Shaping a Minibinder for an SRPBCC Family Protein

A glutamine stands in the middle of a largely greasy helix face, a polar side chain among valine, phenylalanine, methionine and leucine. It marks our site on the target, an SRPBCC family protein from Gammaproteobacteria. None of these binders was made or tested; every structure and outcome is computed.

Target sequence: MQTLHVSRDFEADAATIFDVIADHAGYASLPGIRSVSLRTPGETERGGVGAERVIQLPAIRLVERITEYKPGESLGYRIIECPLPIDHIGARIMLQPLGSDGNRTRVHWTSRLRGTTPFGAELTASVFAAQMRLAYRGALEIWARRLGG

Starting binder, 65 residues in three helices: STEENMKDVEILKSLVKKKDLSDKMRKFMNLNIAAYEEAREKKDAKKIVKLALDNYQKYRAIAQQ

That glutamine is the target's Q131. Each mutant is built on the best design so far, the current lead, and compared with it. Edits always name binder residues.

Judge L15F: does predicted binding drop?

Result: Yes, it drops. Leucine on the binder's first helix rests against target S126 and V127. Phenylalanine also reaches L123, but binder Y59 loses target T124, so the ring may crowd this end of the interface.

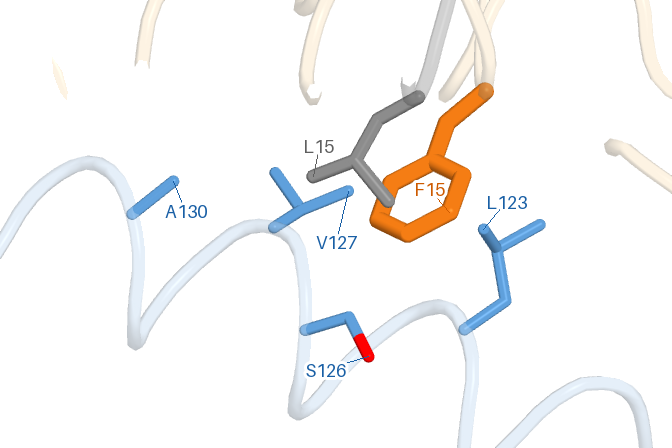
L15F beside target L123, S126 and V127, with the old side chain gray, the new one orange and target residues blue. In every panel, a dashed line is a polar contact in that particular model; some don't hold up in repeat predictions, and the text doesn't count them.

Is D8V+Y56F tolerated without loss of predicted affinity?

Result: No, the predicted loss is large. Binder D8, on the first helix, forms salt bridges with target R133 and R137, while Y56, on the third, hydrogen-bonds to the backbone of target F128 and M132. The edits remove the groups responsible, and the mutant cannot be placed reliably. We cannot blame either alone.

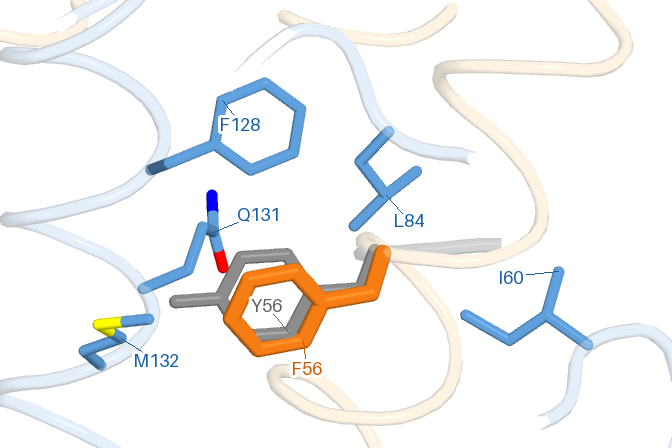
Y56F with target L84, F128 and M132.

Is modelled binding lower or higher after K19Y?

Result: Higher, and this becomes the current lead. The lysine, in a binder loop, has no steady partner. Tyrosine lies against target L123, taking over from binder K18, and its ring plausibly covers that leucine better.

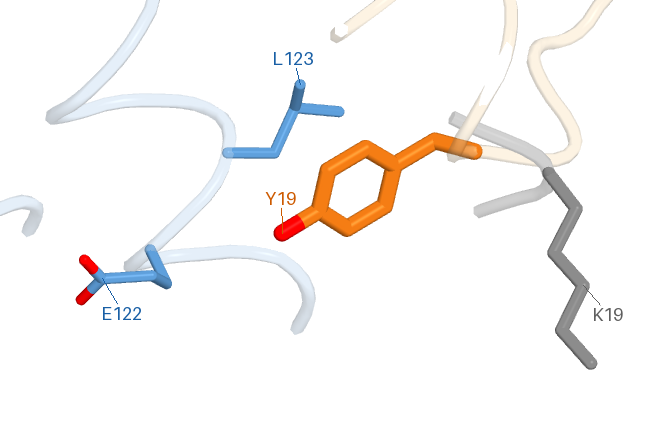
K19Y near target E122 and L123.

Would Q57K be expected to hurt how the binder sticks?

Result: Yes, it is predicted to hurt badly. From the third helix, glutamine nestles against target L57, A59 and I60 and hydrogen-bonds to that loop's backbone. The lysine mutant has no trustworthy placement. Perhaps the loop needs a hydrogen-bond acceptor, which lysine's side chain lacks.

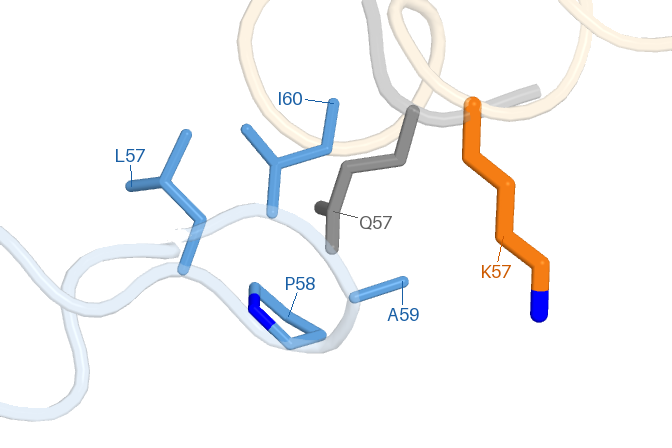
Q57K at the target loop from L57 to I60.

Consider R60L: does computed binding fall?

Result: No, it holds steady, and the lead stays. Arginine, late in the third helix, touches target P83 and L84 and bonds to the P83 backbone. Leucine meets L84 and P85 instead, so nonpolar contact may offset the lost bond.

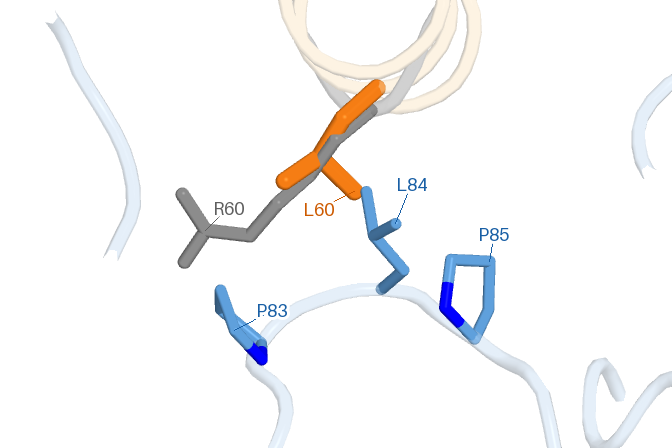
R60L beside target P83, L84 and P85.

Can the binder take D8W and keep its predicted affinity?

Result: No, predicted affinity falls sharply. Tryptophan cannot replace aspartate's salt bridges to target R133 and R137, and no dependable bound arrangement emerges. This time the edit stands alone, suggesting that the position needs negative charge, modest size or both.

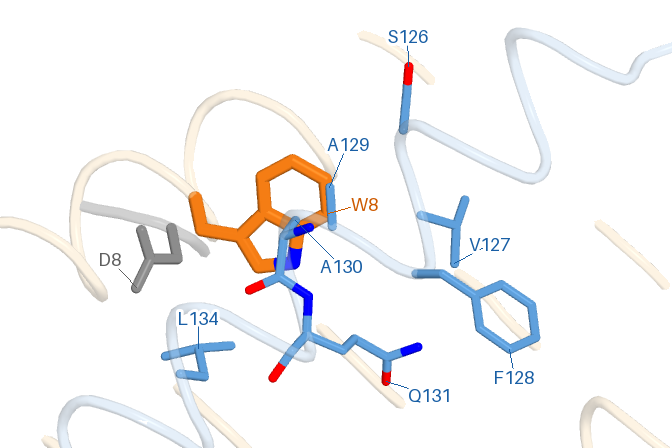
D8W laid onto the earlier design's pose, near target A130, Q131 and L134.

Does Y56I+R60H leave predicted binding lower or higher?

Result: Much higher, and both edits join the lead. Isoleucine keeps contact with target F128, Q131 and M132 without tyrosine's backbone bonds. Histidine preserves the bond to target P83 and touches L84 and P85. Elsewhere, binder N55 loses its bond to target Q131, while the backbone of binder K43 gains one to target R145. The smaller pair may let the binder seat better.

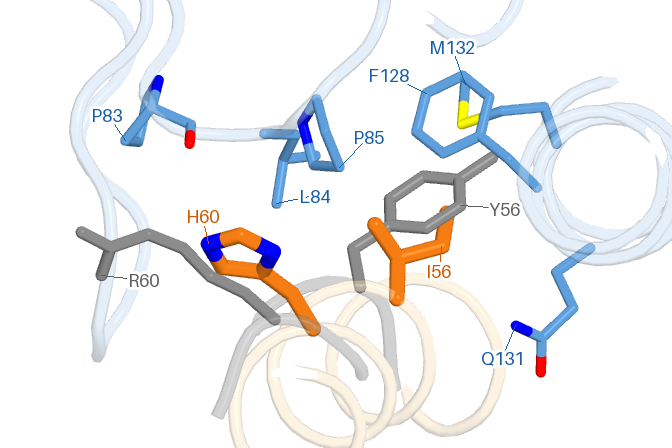
Y56I+R60H with target P83, L84, F128 and M132.

Should we expect E4D+K50R to hurt binding?

Result: No, likely no real effect, and neither edit is kept. On the first helix, aspartate retains glutamate's salt bridge to target R137. On the third, arginine still touches target P31, though no longer G32. Both swaps conserve charge.

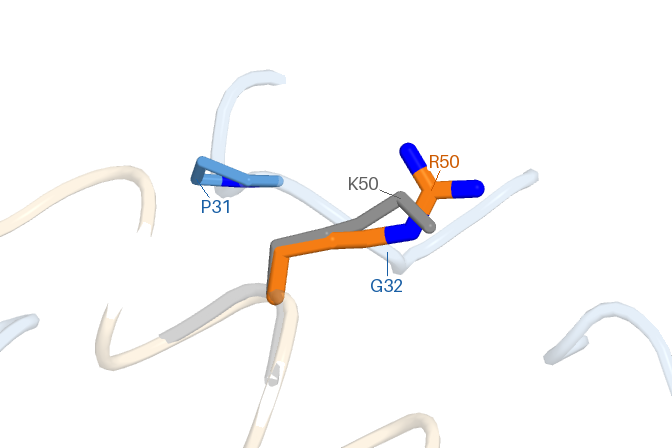
K50R near target P31 and G32.

Judge R40I+N55G: does modelled binding decline?

Result: No, it climbs, and both edits are carried forward. Second-helix R40 has no steady contact, and isoleucine only grazes target L134. Third-helix position 55 merely brushes target Q131 before and after. These contacts explain little, though hydrogen bonds appear from binder N5 to target R137 and binder N32 to target Q131, hinting at an indirect effect.

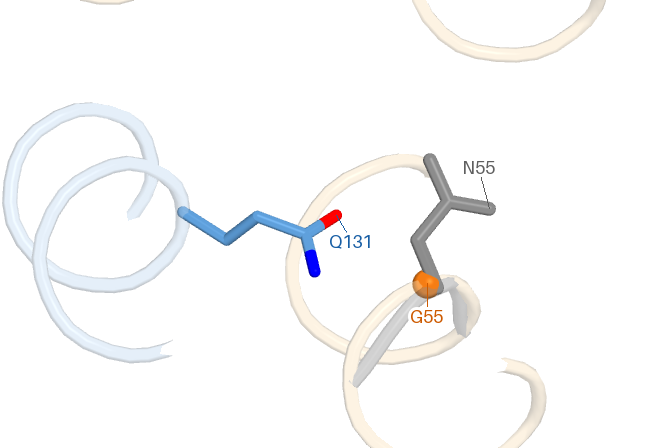
N55G beside target Q131.

Is H60L tolerated at no cost in predicted affinity?

Result: Yes, with predicted affinity unchanged; histidine stays. Leucine keeps the contact with target L84 and adds P83. Since leucine matches both arginine and histidine here, we can infer that Y56I probably drove the gain from Y56I+R60H.

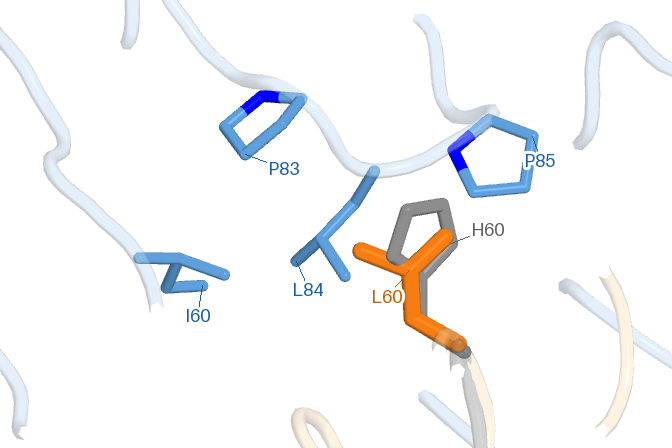
H60L with target I60, P83, L84 and P85.

Is computed binding weaker or stronger after N5D?

Result: Neither; it is essentially the same, so asparagine remains. This first-helix position still touches target L134, and its hydrogen bond to R137 becomes a salt bridge. With binder D8 already pairing with that arginine, another charge may add little.

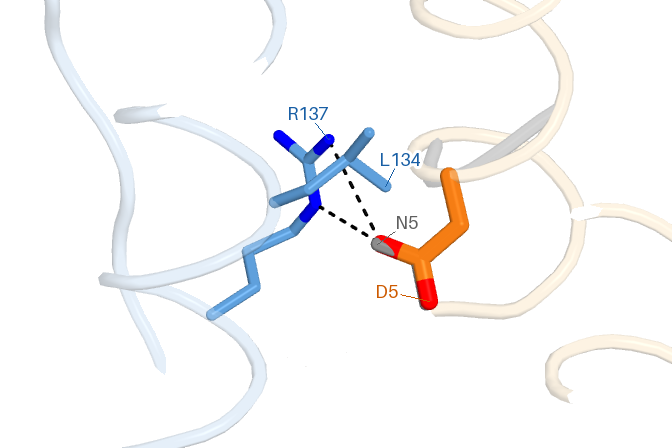
N5D beside target L134 and R137.

Would Y19L+Y59M loosen the binder's predicted hold?

Result: Yes, it is predicted to hurt. Leucine still meets target L123, and methionine, on the third helix, adds target F128 to tyrosine's T124 and V127. However, binder M29 loses target V127, and binder N32 its bond to target Q131. Flat rings may fit better, but the edits cannot be separated.

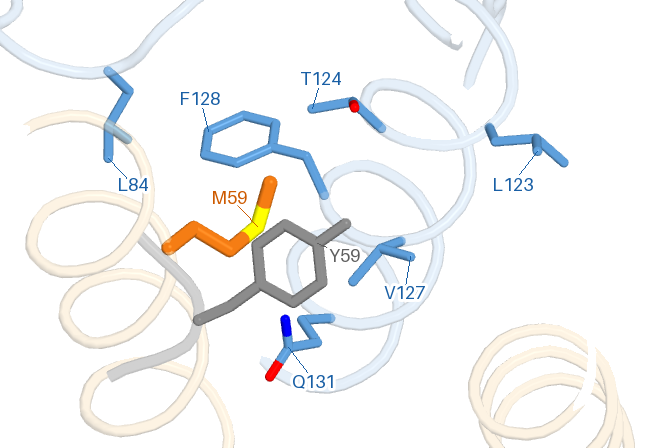
Y59M among target T124, V127 and F128.

Take E4A+K50V: does predicted binding drop?

Result: No, it holds, and the lead is unchanged. Alanine still touches target R137 and valine target P31, although binder L53 loses target I33. Neither original residue forms a salt bridge to the target in the current lead, which may be why their charges are dispensable.

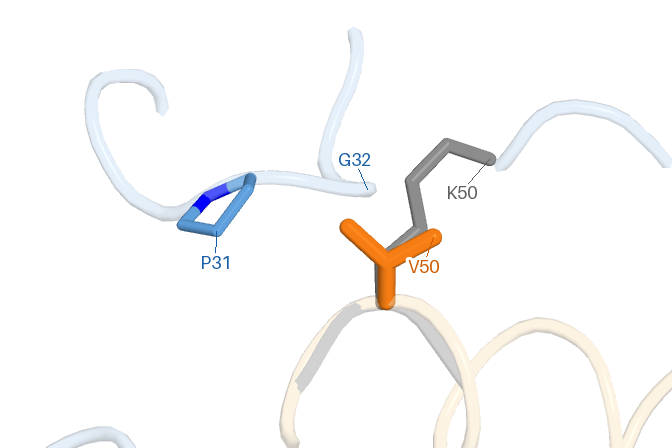
K50V next to target P31 and G32.

Does modelled affinity survive N30E+Q57E?

Result: Yes, about unchanged, and the pair is not adopted. Second-helix position 30 has no steady contact either way. Glutamate at 57 keeps glutamine's packing and bonds to the backbone of target I60 as well as A59. That fits our acceptor idea, since both side chains offer an oxygen.

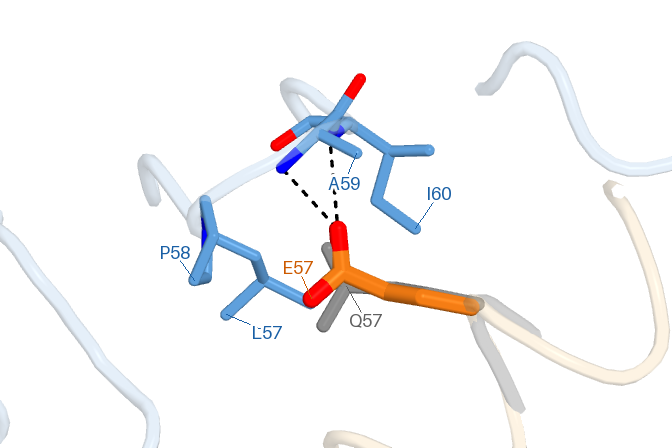
Q57E with target L57, A59 and I60.

Is predicted binding lower or higher after M29E+Y59Q?

Result: Far lower. Second-helix methionine leans on target V127, whereas glutamate finds no steady partner. Glutamine at 59 gains bonds to target Q131 and the T124 backbone, but binder N32 and Y36 lose theirs to Q131. Polar groups probably suit this greasy patch poorly, though either edit could be responsible.

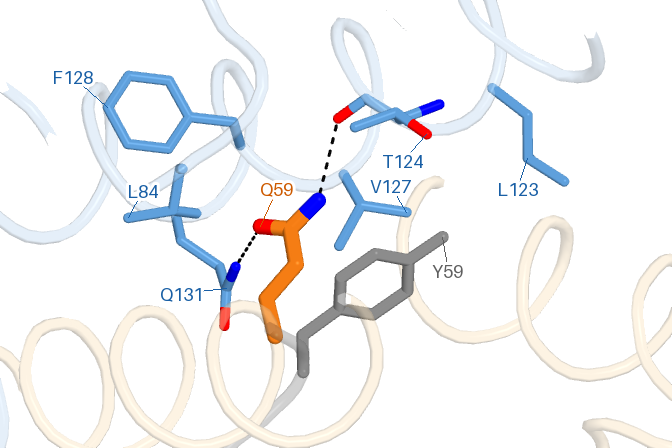
Y59Q among target T124, V127, F128 and Q131.

Would Y59F be expected to weaken binding?

Result: No, little change is predicted, and tyrosine stays. Phenylalanine keeps target T124 and V127 and adds L123, so the hydroxyl appears unnecessary.

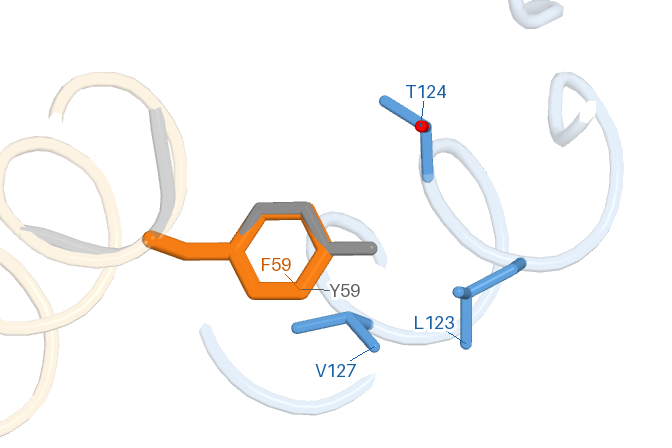
Y59F beside target L123, T124 and V127.

Judge I56L: does computed binding slip?

Result: No, it stays level, and we keep isoleucine. Leucine retains target F128, Q131 and M132 but loses L84, while binder Y59 and H60 pick up target F128 and P85, respectively. Either aliphatic shape seems to serve.

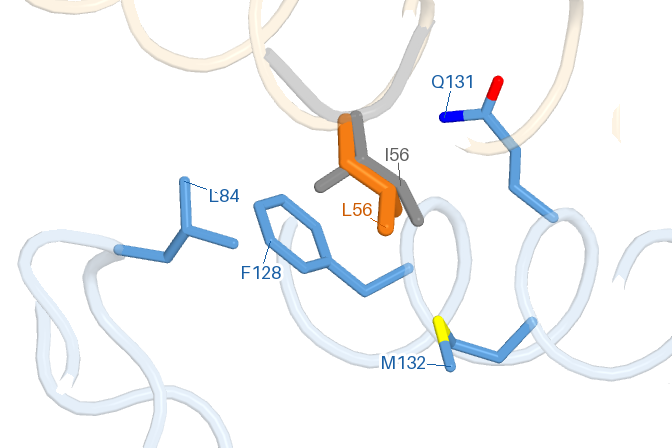
I56L with target L84, F128, Q131 and M132.

Is L15I+Y36G tolerated without losing predicted affinity?

Result: Yes, the prediction is about the same, and the lead stands. Isoleucine keeps leucine's contacts with target L123, S126 and V127. Glycine, on the second helix, gives up tyrosine's bond to target Q131 and its contact with L134. Binder A52 now reaches that leucine, but other contacts are lost, so the tolerance is not fully explained.

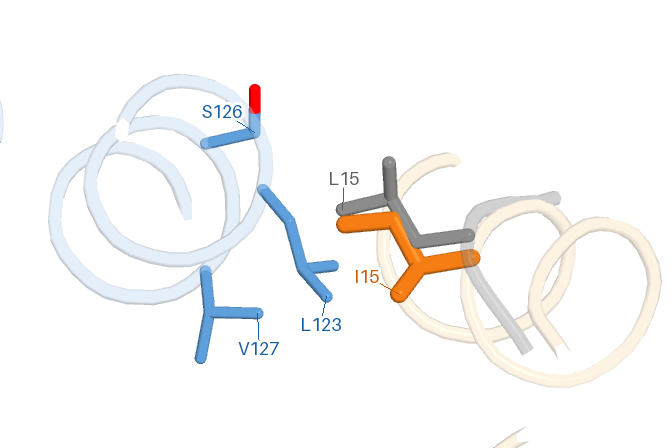
L15I near target L123, S126 and V127.

The best design overall carries K19Y+R40I+N55G+Y56I+R60H. It is predicted to bind far better than the start, with a confidently modelled interface.

Final sequence: STEENMKDVEILKSLVKKYDLSDKMRKFMNLNIAAYEEAIEKKDAKKIVKLALDGIQKYHAIAQQ

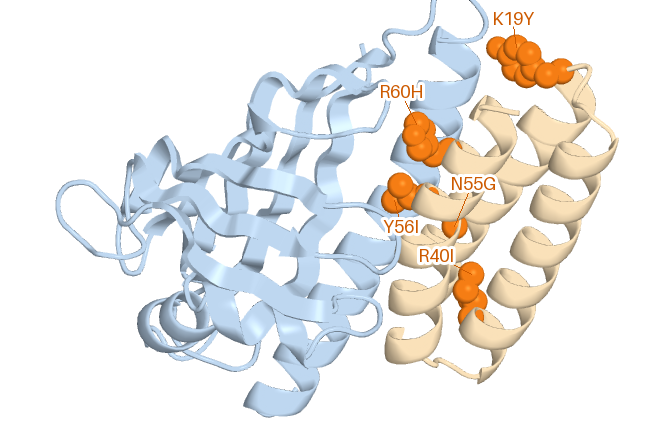
The final complex, with the target pale blue, the binder pale orange and side chains that differ from the start as orange spheres.

So what does this target want? The predictions favor aspartate at binder position 8, facing target R133 and R137, and glutamine or glutamate at 57, bonding to the target backbone around A59. They favor isoleucine or leucine at 56 against target F128 and M132, and tyrosine at 19 over target L123. Near target V127, they support an aliphatic residue at 15 and, less certainly, methionine at 29 and an aromatic ring at 59.

Binder positions 4, 5, 50 and 60 accept the changes tried, while I40 and G55 are supported only as a pair. Even the central target Q131 does not seem to need any one hydrogen-bond partner. The predictions argue against tryptophan at 8, lysine at 57, phenylalanine at 15, and making 29 and 59 polar together.